# Designing a minibinder for a bacterial DNA breaking-rejoining protein

The target is a bacterial DNA breaking-rejoining protein, or possibly one domain of it.

Target sequence: MNALPLFTKKFLFLFLLWLPFLSYSQTGIEVKKVEFEEGKSSTVIEGKLKGNQTIDYVLQAKEGQVLEVKFTSSNSANYFNLMAPGEEYVAFYNSSMDENSYTGKLEKSGEQRIRVYLMRSAARRNETADFKIEVSIKP

Starting binder: GERERNRALMARVEPVLRRMLERLAAGEEPSDEDREELRRFVEAHPDKMKPVVDQILMRYPEVDEAVKDEVLDIFLRILEEVRAE

Here is the predicted structure of the unmutated complex.
Amino acid sequence: MNALPLFTKKFLFLFLLWLPFLSYSQTGIEVKKVEFEEGKSSTVIEGKLKGNQTIDYVLQAKEGQVLEVKFTSSNSANYFNLMAPGEEYVAFYNSSMDENSYTGKLEKSGEQRIRVYLMRSAARRNETADFKIEVSIKP
Amino acid sequence: GERERNRALMARVEPVLRRMLERLAAGEEPSDEDREELRRFVEAHPDKMKPVVDQILMRYPEVDEAVKDEVLDIFLRILEEVRAE
């Protein structure tokens, strides 16, 4: 009775079909799209971070629209930066130097980014965070 | 306002951290002058300097992580010393 090798191959193939496929940016920063339900201008995002993981939540918006961001986290070292279109590393808002909320008129049309991260000292300790972002875009 | 003051603080601190990063990347120790200048910023802004250093280091993706960690360690030791005084 030597049929075992054939059946084990088939089981391994089916198992691999359920593995999630993750997509990452060129710099290792995960990029996720902010999507609003039809007729809505706000949404709630939940996410997780560990260590040096960084996530960019991207949305299209126009100059003069009001962006609102409310941020909460399980880890006090978890922050967000707001990035204007075309900026890679310089933010126009740093929650680590201000508040866990932002409200303001956007100065540039295009792709805005909410960059979520752990402060470096916490990131290198391999800390984790569970976070929630409430995002609103109004005229 | 506060945002303009924070931006100005980052602009004043960044040259100090950049020189420290450059020397450490070359296998040299930061100068005593730059260590003392960083200490003076920590003494003046003890509650702001952790996020200031964090934001500045993020601007140097091309610098080795180990070198950025050395700068962070020097800063954290200074912060600990200042808080103990």

Every structure and binding outcome here comes from computation rather than measurement.

## The target's loops and strands

Trial 1. The P61Q substitution is predicted to reduce affinity sharply. P61, in a binder loop, rests against target Y89, and the variant yields no reliable model of the complex. Proline offers a nonpolar ring to the tyrosine and stiffens the backbone, so a flexible, polar glutamine may give up both advantages. The starting design remains the running best.

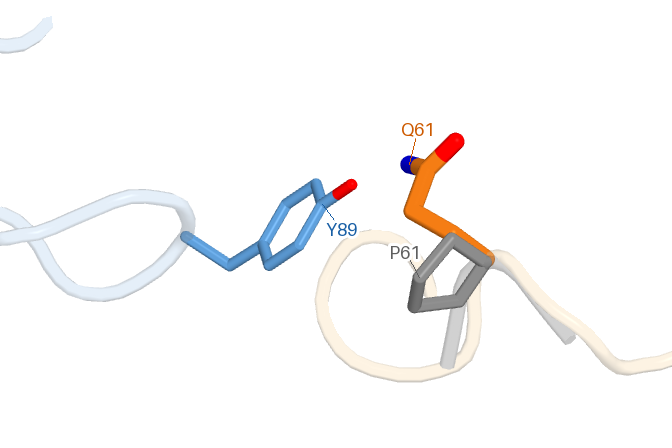
P61Q near target Y89, with the variant laid onto the earlier pose; the old side chain is gray, the new one orange and target residues blue. Dashes in these pictures mark polar contacts in a single prediction; the discussion ignores those that don't recur across predictions.

Trial 2. Once Q55S is made, the binder is expected to grip far more loosely than the running best. Q55, on binder helix 3, hydrogen-bonds to the target's strand residues N81, N94 and Y117 and lies against N94. The variant cannot be placed with confidence. Serine may offer too little side chain here, though no model shows what is lost.

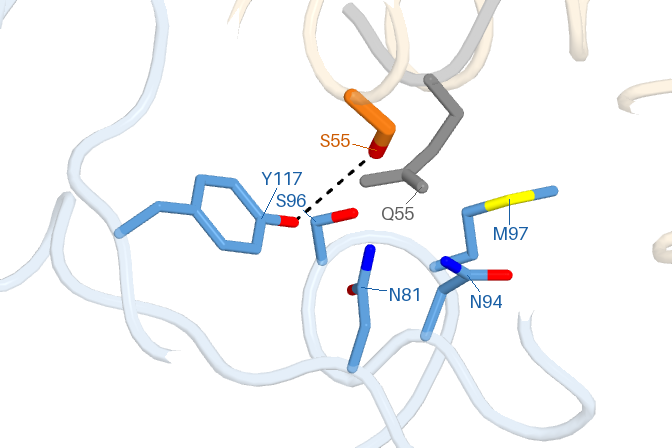
Q55S with target N81, N94, S96, M97 and Y117.

Trial 3. For N6G, the predicted binding outlook is strongly negative. N6, on binder helix 1, touches target M97 and hydrogen-bonds to its backbone. No dependable complex emerges for the variant. Glycine has no side chain to make these contacts and tends to loosen helices, either of which could contribute.

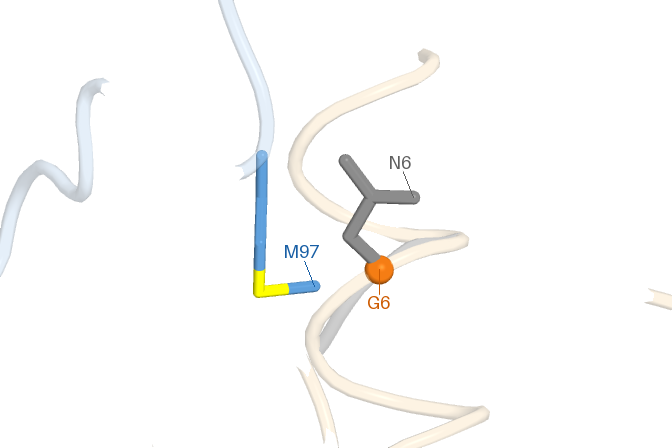
N6G beside target M97, with the variant laid onto the earlier pose.

Trial 4. Together, the N6G, M10Q and R59S substitutions reduce predicted affinity. Binder G6 loses the hydrogen bond and only grazes target M97, while Q10 lies against M97 as methionine did. On helix 3, R59 brushed target Y89 and V90, and S59 brushes only Y89. Binder R3 and Q55 gain contact with target D98 and M97, respectively. The loss is milder than with N6G alone, for reasons the contacts leave unclear.

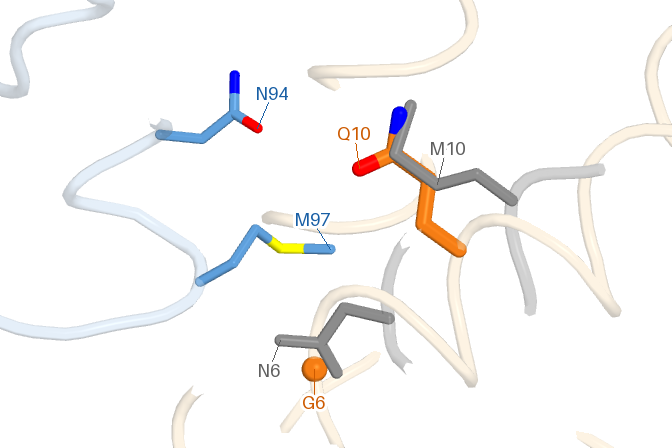
M10Q and N6G with target N94 and M97.

## Binder helix 3 against target M97 and M119

Trial 5. With D54Y, the modelled grip is much looser than that of the running best. Binder D54 sits against target M119 and hydrogen-bonds to the backbone of R120. The variant has no trustworthy placement. A small carboxylate is well suited to accepting a backbone hydrogen bond, and a bulky tyrosine probably cannot reproduce that geometry.

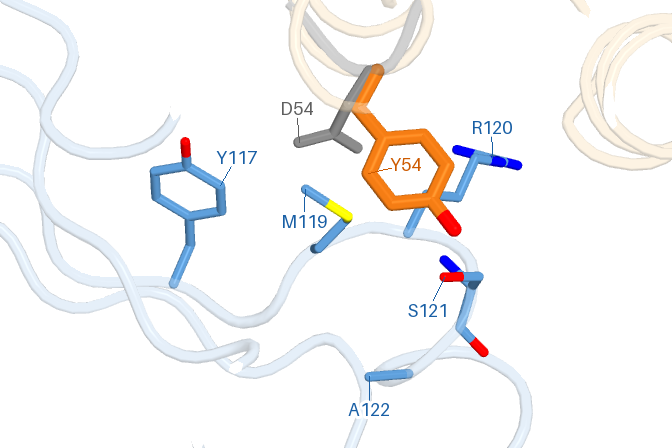
D54Y among target Y117, M119, R120, S121 and A122, with the variant laid onto the earlier pose.

Trial 6. For M10L, K50E and P51G together, the predicted binding outlook is positive. Binder L10 keeps methionine's nonpolar contact with target M97. E50 lies against target M119, as lysine did, and adds a hydrogen bond to S121. P51 pressed against target S96, M97 and M119, whereas G51 hardly meets them. On helix 1, R3 trades its salt bridge with target D98 for a hydrogen bond to the T103 backbone, and N6 gains a hydrogen bond to D98.

Glutamate may suit the neighborhood of the target's R120 and R124 better than lysine, and glycine may let the helix settle differently, but no single substitution can be credited. All three are carried forward in the new running best.

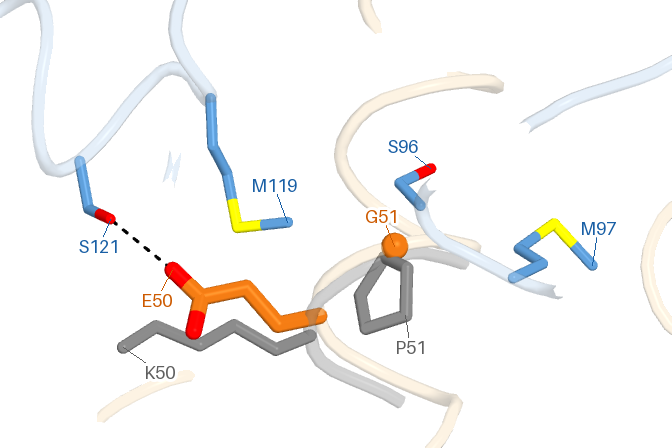
P51G and K50E with target S96, M97, M119 and S121.

Trial 7. The V52P substitution is predicted to be neutral for affinity. Valine and proline, both compact and nonpolar, each touch target M97. Binder K68 gains contact with target R120, while R3 loses its bond to the T103 backbone. Proline often disrupts helices, but may be tolerated this near the start of helix 3. Valine stays.

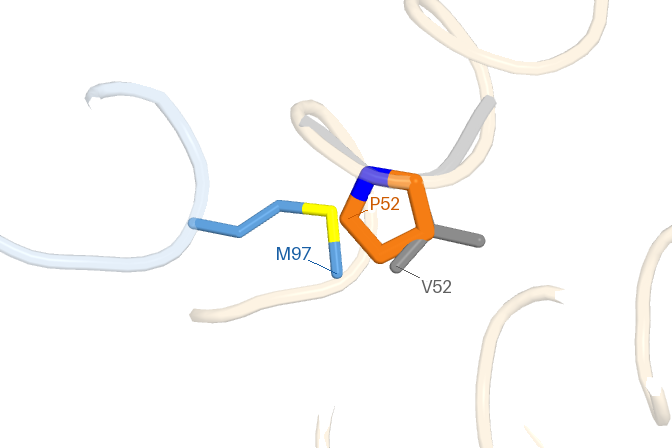
V52P beside target M97.

## Binder helix 4 and the target's arginines

Trial 8. Once L72E is made, the binder is expected to grip about as tightly as the running best. L72, on binder helix 4, lies against the target's helical residues R120, S121 and R124. Glutamate still rests on R120 and S121, forms salt bridges with both arginines and hydrogen-bonds to the S121 backbone, while binder N6 loses its bond to target D98. The new polar contacts may only repay the cost of stripping water from charged groups. Leucine is retained.

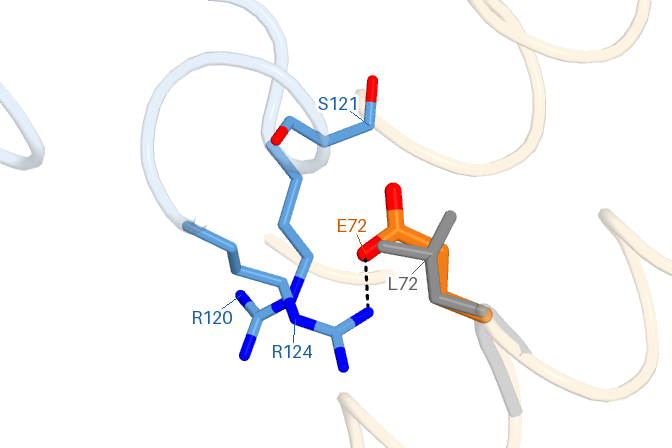
L72E with target R120, S121 and R124.

Trial 9. For E2R, D54L and L72D combined, the predicted binding outlook is negative. On binder helix 1, E2 scarcely reached target D98, whereas R2 forms salt bridges with D98 and E99. Binder L54 contacts target Y117, M119 and R120 but cannot make aspartate's hydrogen bond. D72 touches R120 and pairs with R124, giving up leucine's contact with S121. Binder K68 also no longer sits near the like charge of R120. The missing bond at position 54 is a plausible cause, though this trial does not isolate it.

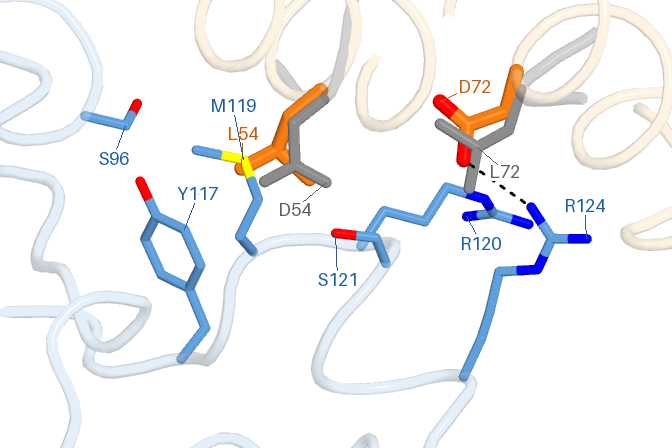
D54L and L72D with target Y117, M119, R120, S121 and R124.

## Around the target's two methionines

Trial 10. The L10F substitution leaves predicted affinity about the same. Phenylalanine, like leucine, gives target M97 a hydrophobic partner, so the position appears to have room for a ring. Binder N6 no longer packs against M97, and R3 loses its bond to the target's T103 backbone. Leucine stays.

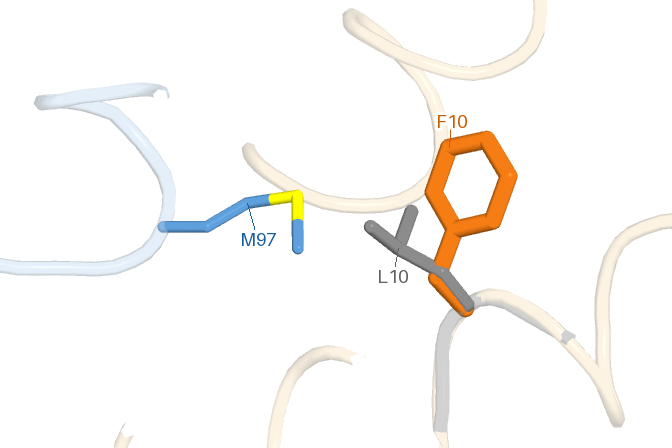
L10F beside target M97, with the old binder laid onto the new pose.

Trial 11. With V52A, the binder is predicted to grip more tightly than the running best. Binder A52 touches target M97 just as valine did, so the contacts do not explain the gain. Alanine is smaller than valine or proline and favors helices more than either, which may help helix 3 form and seat itself. V52A joins the running best.

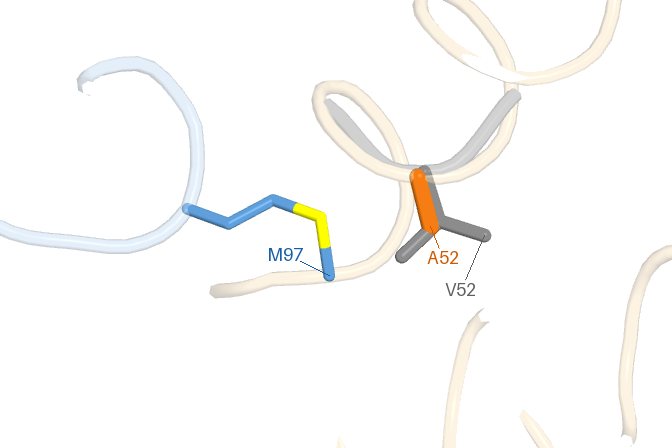
V52A beside target M97.

Trial 12. For D54Y, now on the updated binder, the predicted outlook is strongly negative. This time there is a model to inspect: tyrosine keeps the contact with target M119 but loses the hydrogen bond to the R120 backbone. Binder E50 picks up bonds to the backbone of R120 and S121, and L76 reaches S121. Meanwhile, binder R3 lets go of target Y93 and T103, and Q55 loses a hydrogen bond it had formed with target S96. These scattered changes suggest that the ring shifts the whole binder.

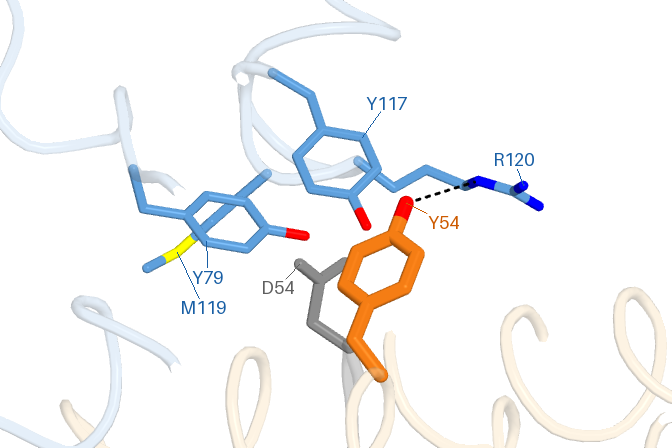
D54Y with target Y79, Y117, M119 and R120.

Trial 13. Together, the L10I, E50Y and D54L substitutions greatly reduce predicted affinity. In the running best, L10 contacts target M97, while E50 and D54 lie against M119 and hydrogen-bond to S121 and the R120 backbone, respectively. The variant cannot be positioned reliably. Removing both carboxylates from beside a positively charged target helix is a reasonable explanation, but the branched isoleucine could also contribute.

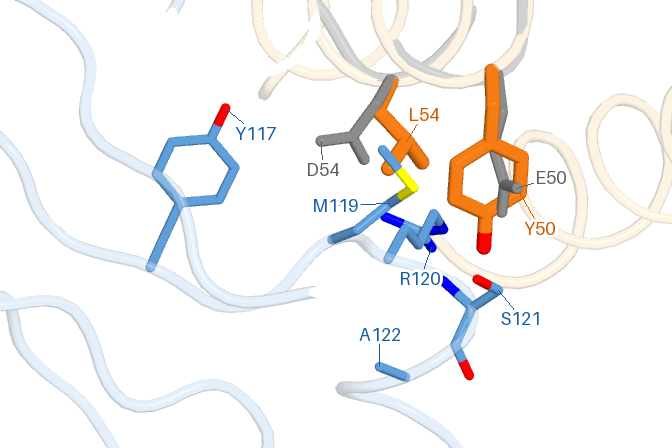
E50Y and D54L near target Y117, M119, R120, S121 and A122, with the variant laid onto the earlier pose.

## The target surface around N94

Trial 14. Once Q55T is made, the modelled grip is about as tight as that of the running best. Here binder Q55 hydrogen-bonds to target N81, S96 and Y117 and rests on N94, while threonine keeps only the S96 bond. Glutamine's full network therefore seems dispensable in this design. The contrast with Q55S could reflect threonine's extra methyl group or the substitutions adopted since. Glutamine is kept.

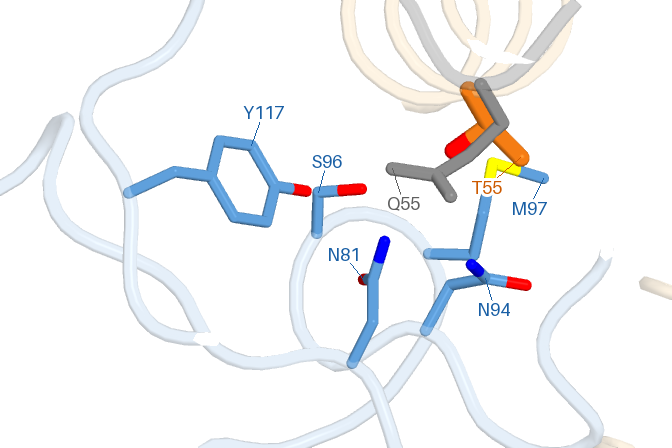
Q55T with target N81, N94, S96, M97 and Y117.

Trial 15. For R3W, the predicted binding outlook is neutral. Binder R3 lies against target Y93 and Y102 and hydrogen-bonds to the T103 backbone. Tryptophan instead rests on F92, Y93 and N94 and bonds to the F92 backbone, while binder Q55 loses its bond to target S96. Both side chains offer a flat face and a hydrogen-bond donor, which may make this an even trade. Arginine stays.

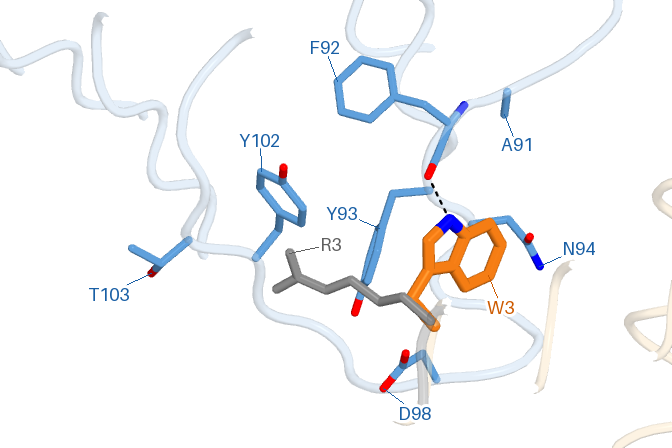
R3W with target F92, Y93, N94, Y102 and T103.

Trial 16. The L10Q substitution lowers predicted affinity. Leucine sits against target M97, whereas glutamine only skims M97 and N94. Binder R7 gains a hydrogen bond to the target's F92 backbone, and R59 loses contact with target V90. A polar amide is probably a poorer partner for methionine than leucine or phenylalanine, consistent with the decline in trial 4, which also placed glutamine here. Leucine is retained.

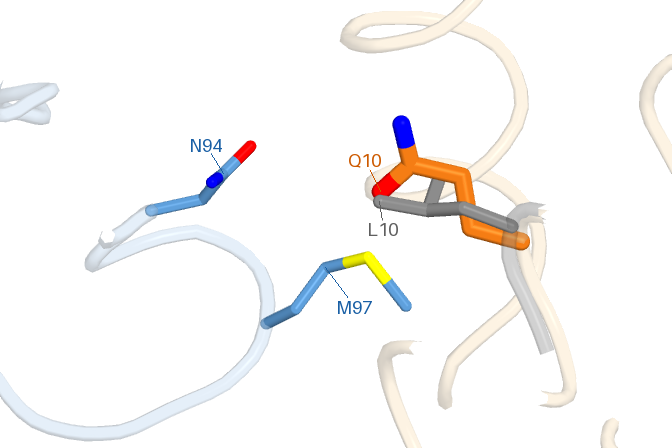
L10Q with target N94 and M97.

## What the target wants from a binder

The best design overall comes from trial 11 and carries M10L, K50E, P51G and V52A. Its interface is modelled with confidence, and it is predicted to bind far better than the starting design.

Final binder: GERERNRALLARVEPVLRRMLERLAAGEEPSDEDREELRRFVEAHPDKMEGAVDQILMRYPEVDEAVKDEVLDIFLRILEEVRAE

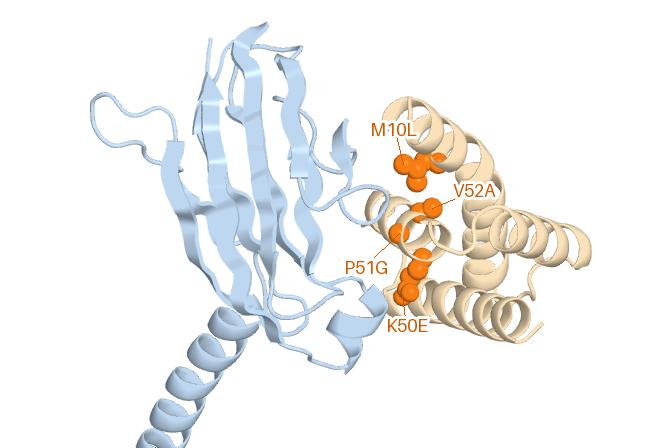
The final complex, with the target in pale blue, the binder in pale orange and side chains that differ from the start as orange spheres.

Around target M97, the predictions favor a hydrophobic residue such as leucine or phenylalanine at binder position 10, a small alanine at 52, and asparagine at 6 to bond with the backbone. Beside target M119 and R120, they favor aspartate at binder position 54. Binder E50 and G51 belong to the preferred combination, although their separate contributions are unknown. Proline at 61 is favored against target Y89.

On helix 4, binder E65, D69 and D73 form salt bridges with the target's R120 and R124, but these positions were never varied. Other sites allow a choice: leucine or glutamate at 72, arginine or tryptophan at 3, and glutamine or threonine at 55 in the improved binder.

The predictions argue against tyrosine at 54, glycine at 6, glutamine at 10 or 61 and, at least in the starting design, serine at 55. Leucine at 54 is also suspect, though it appears only alongside other substitutions. Adding salt bridges does not by itself ensure stronger predicted binding.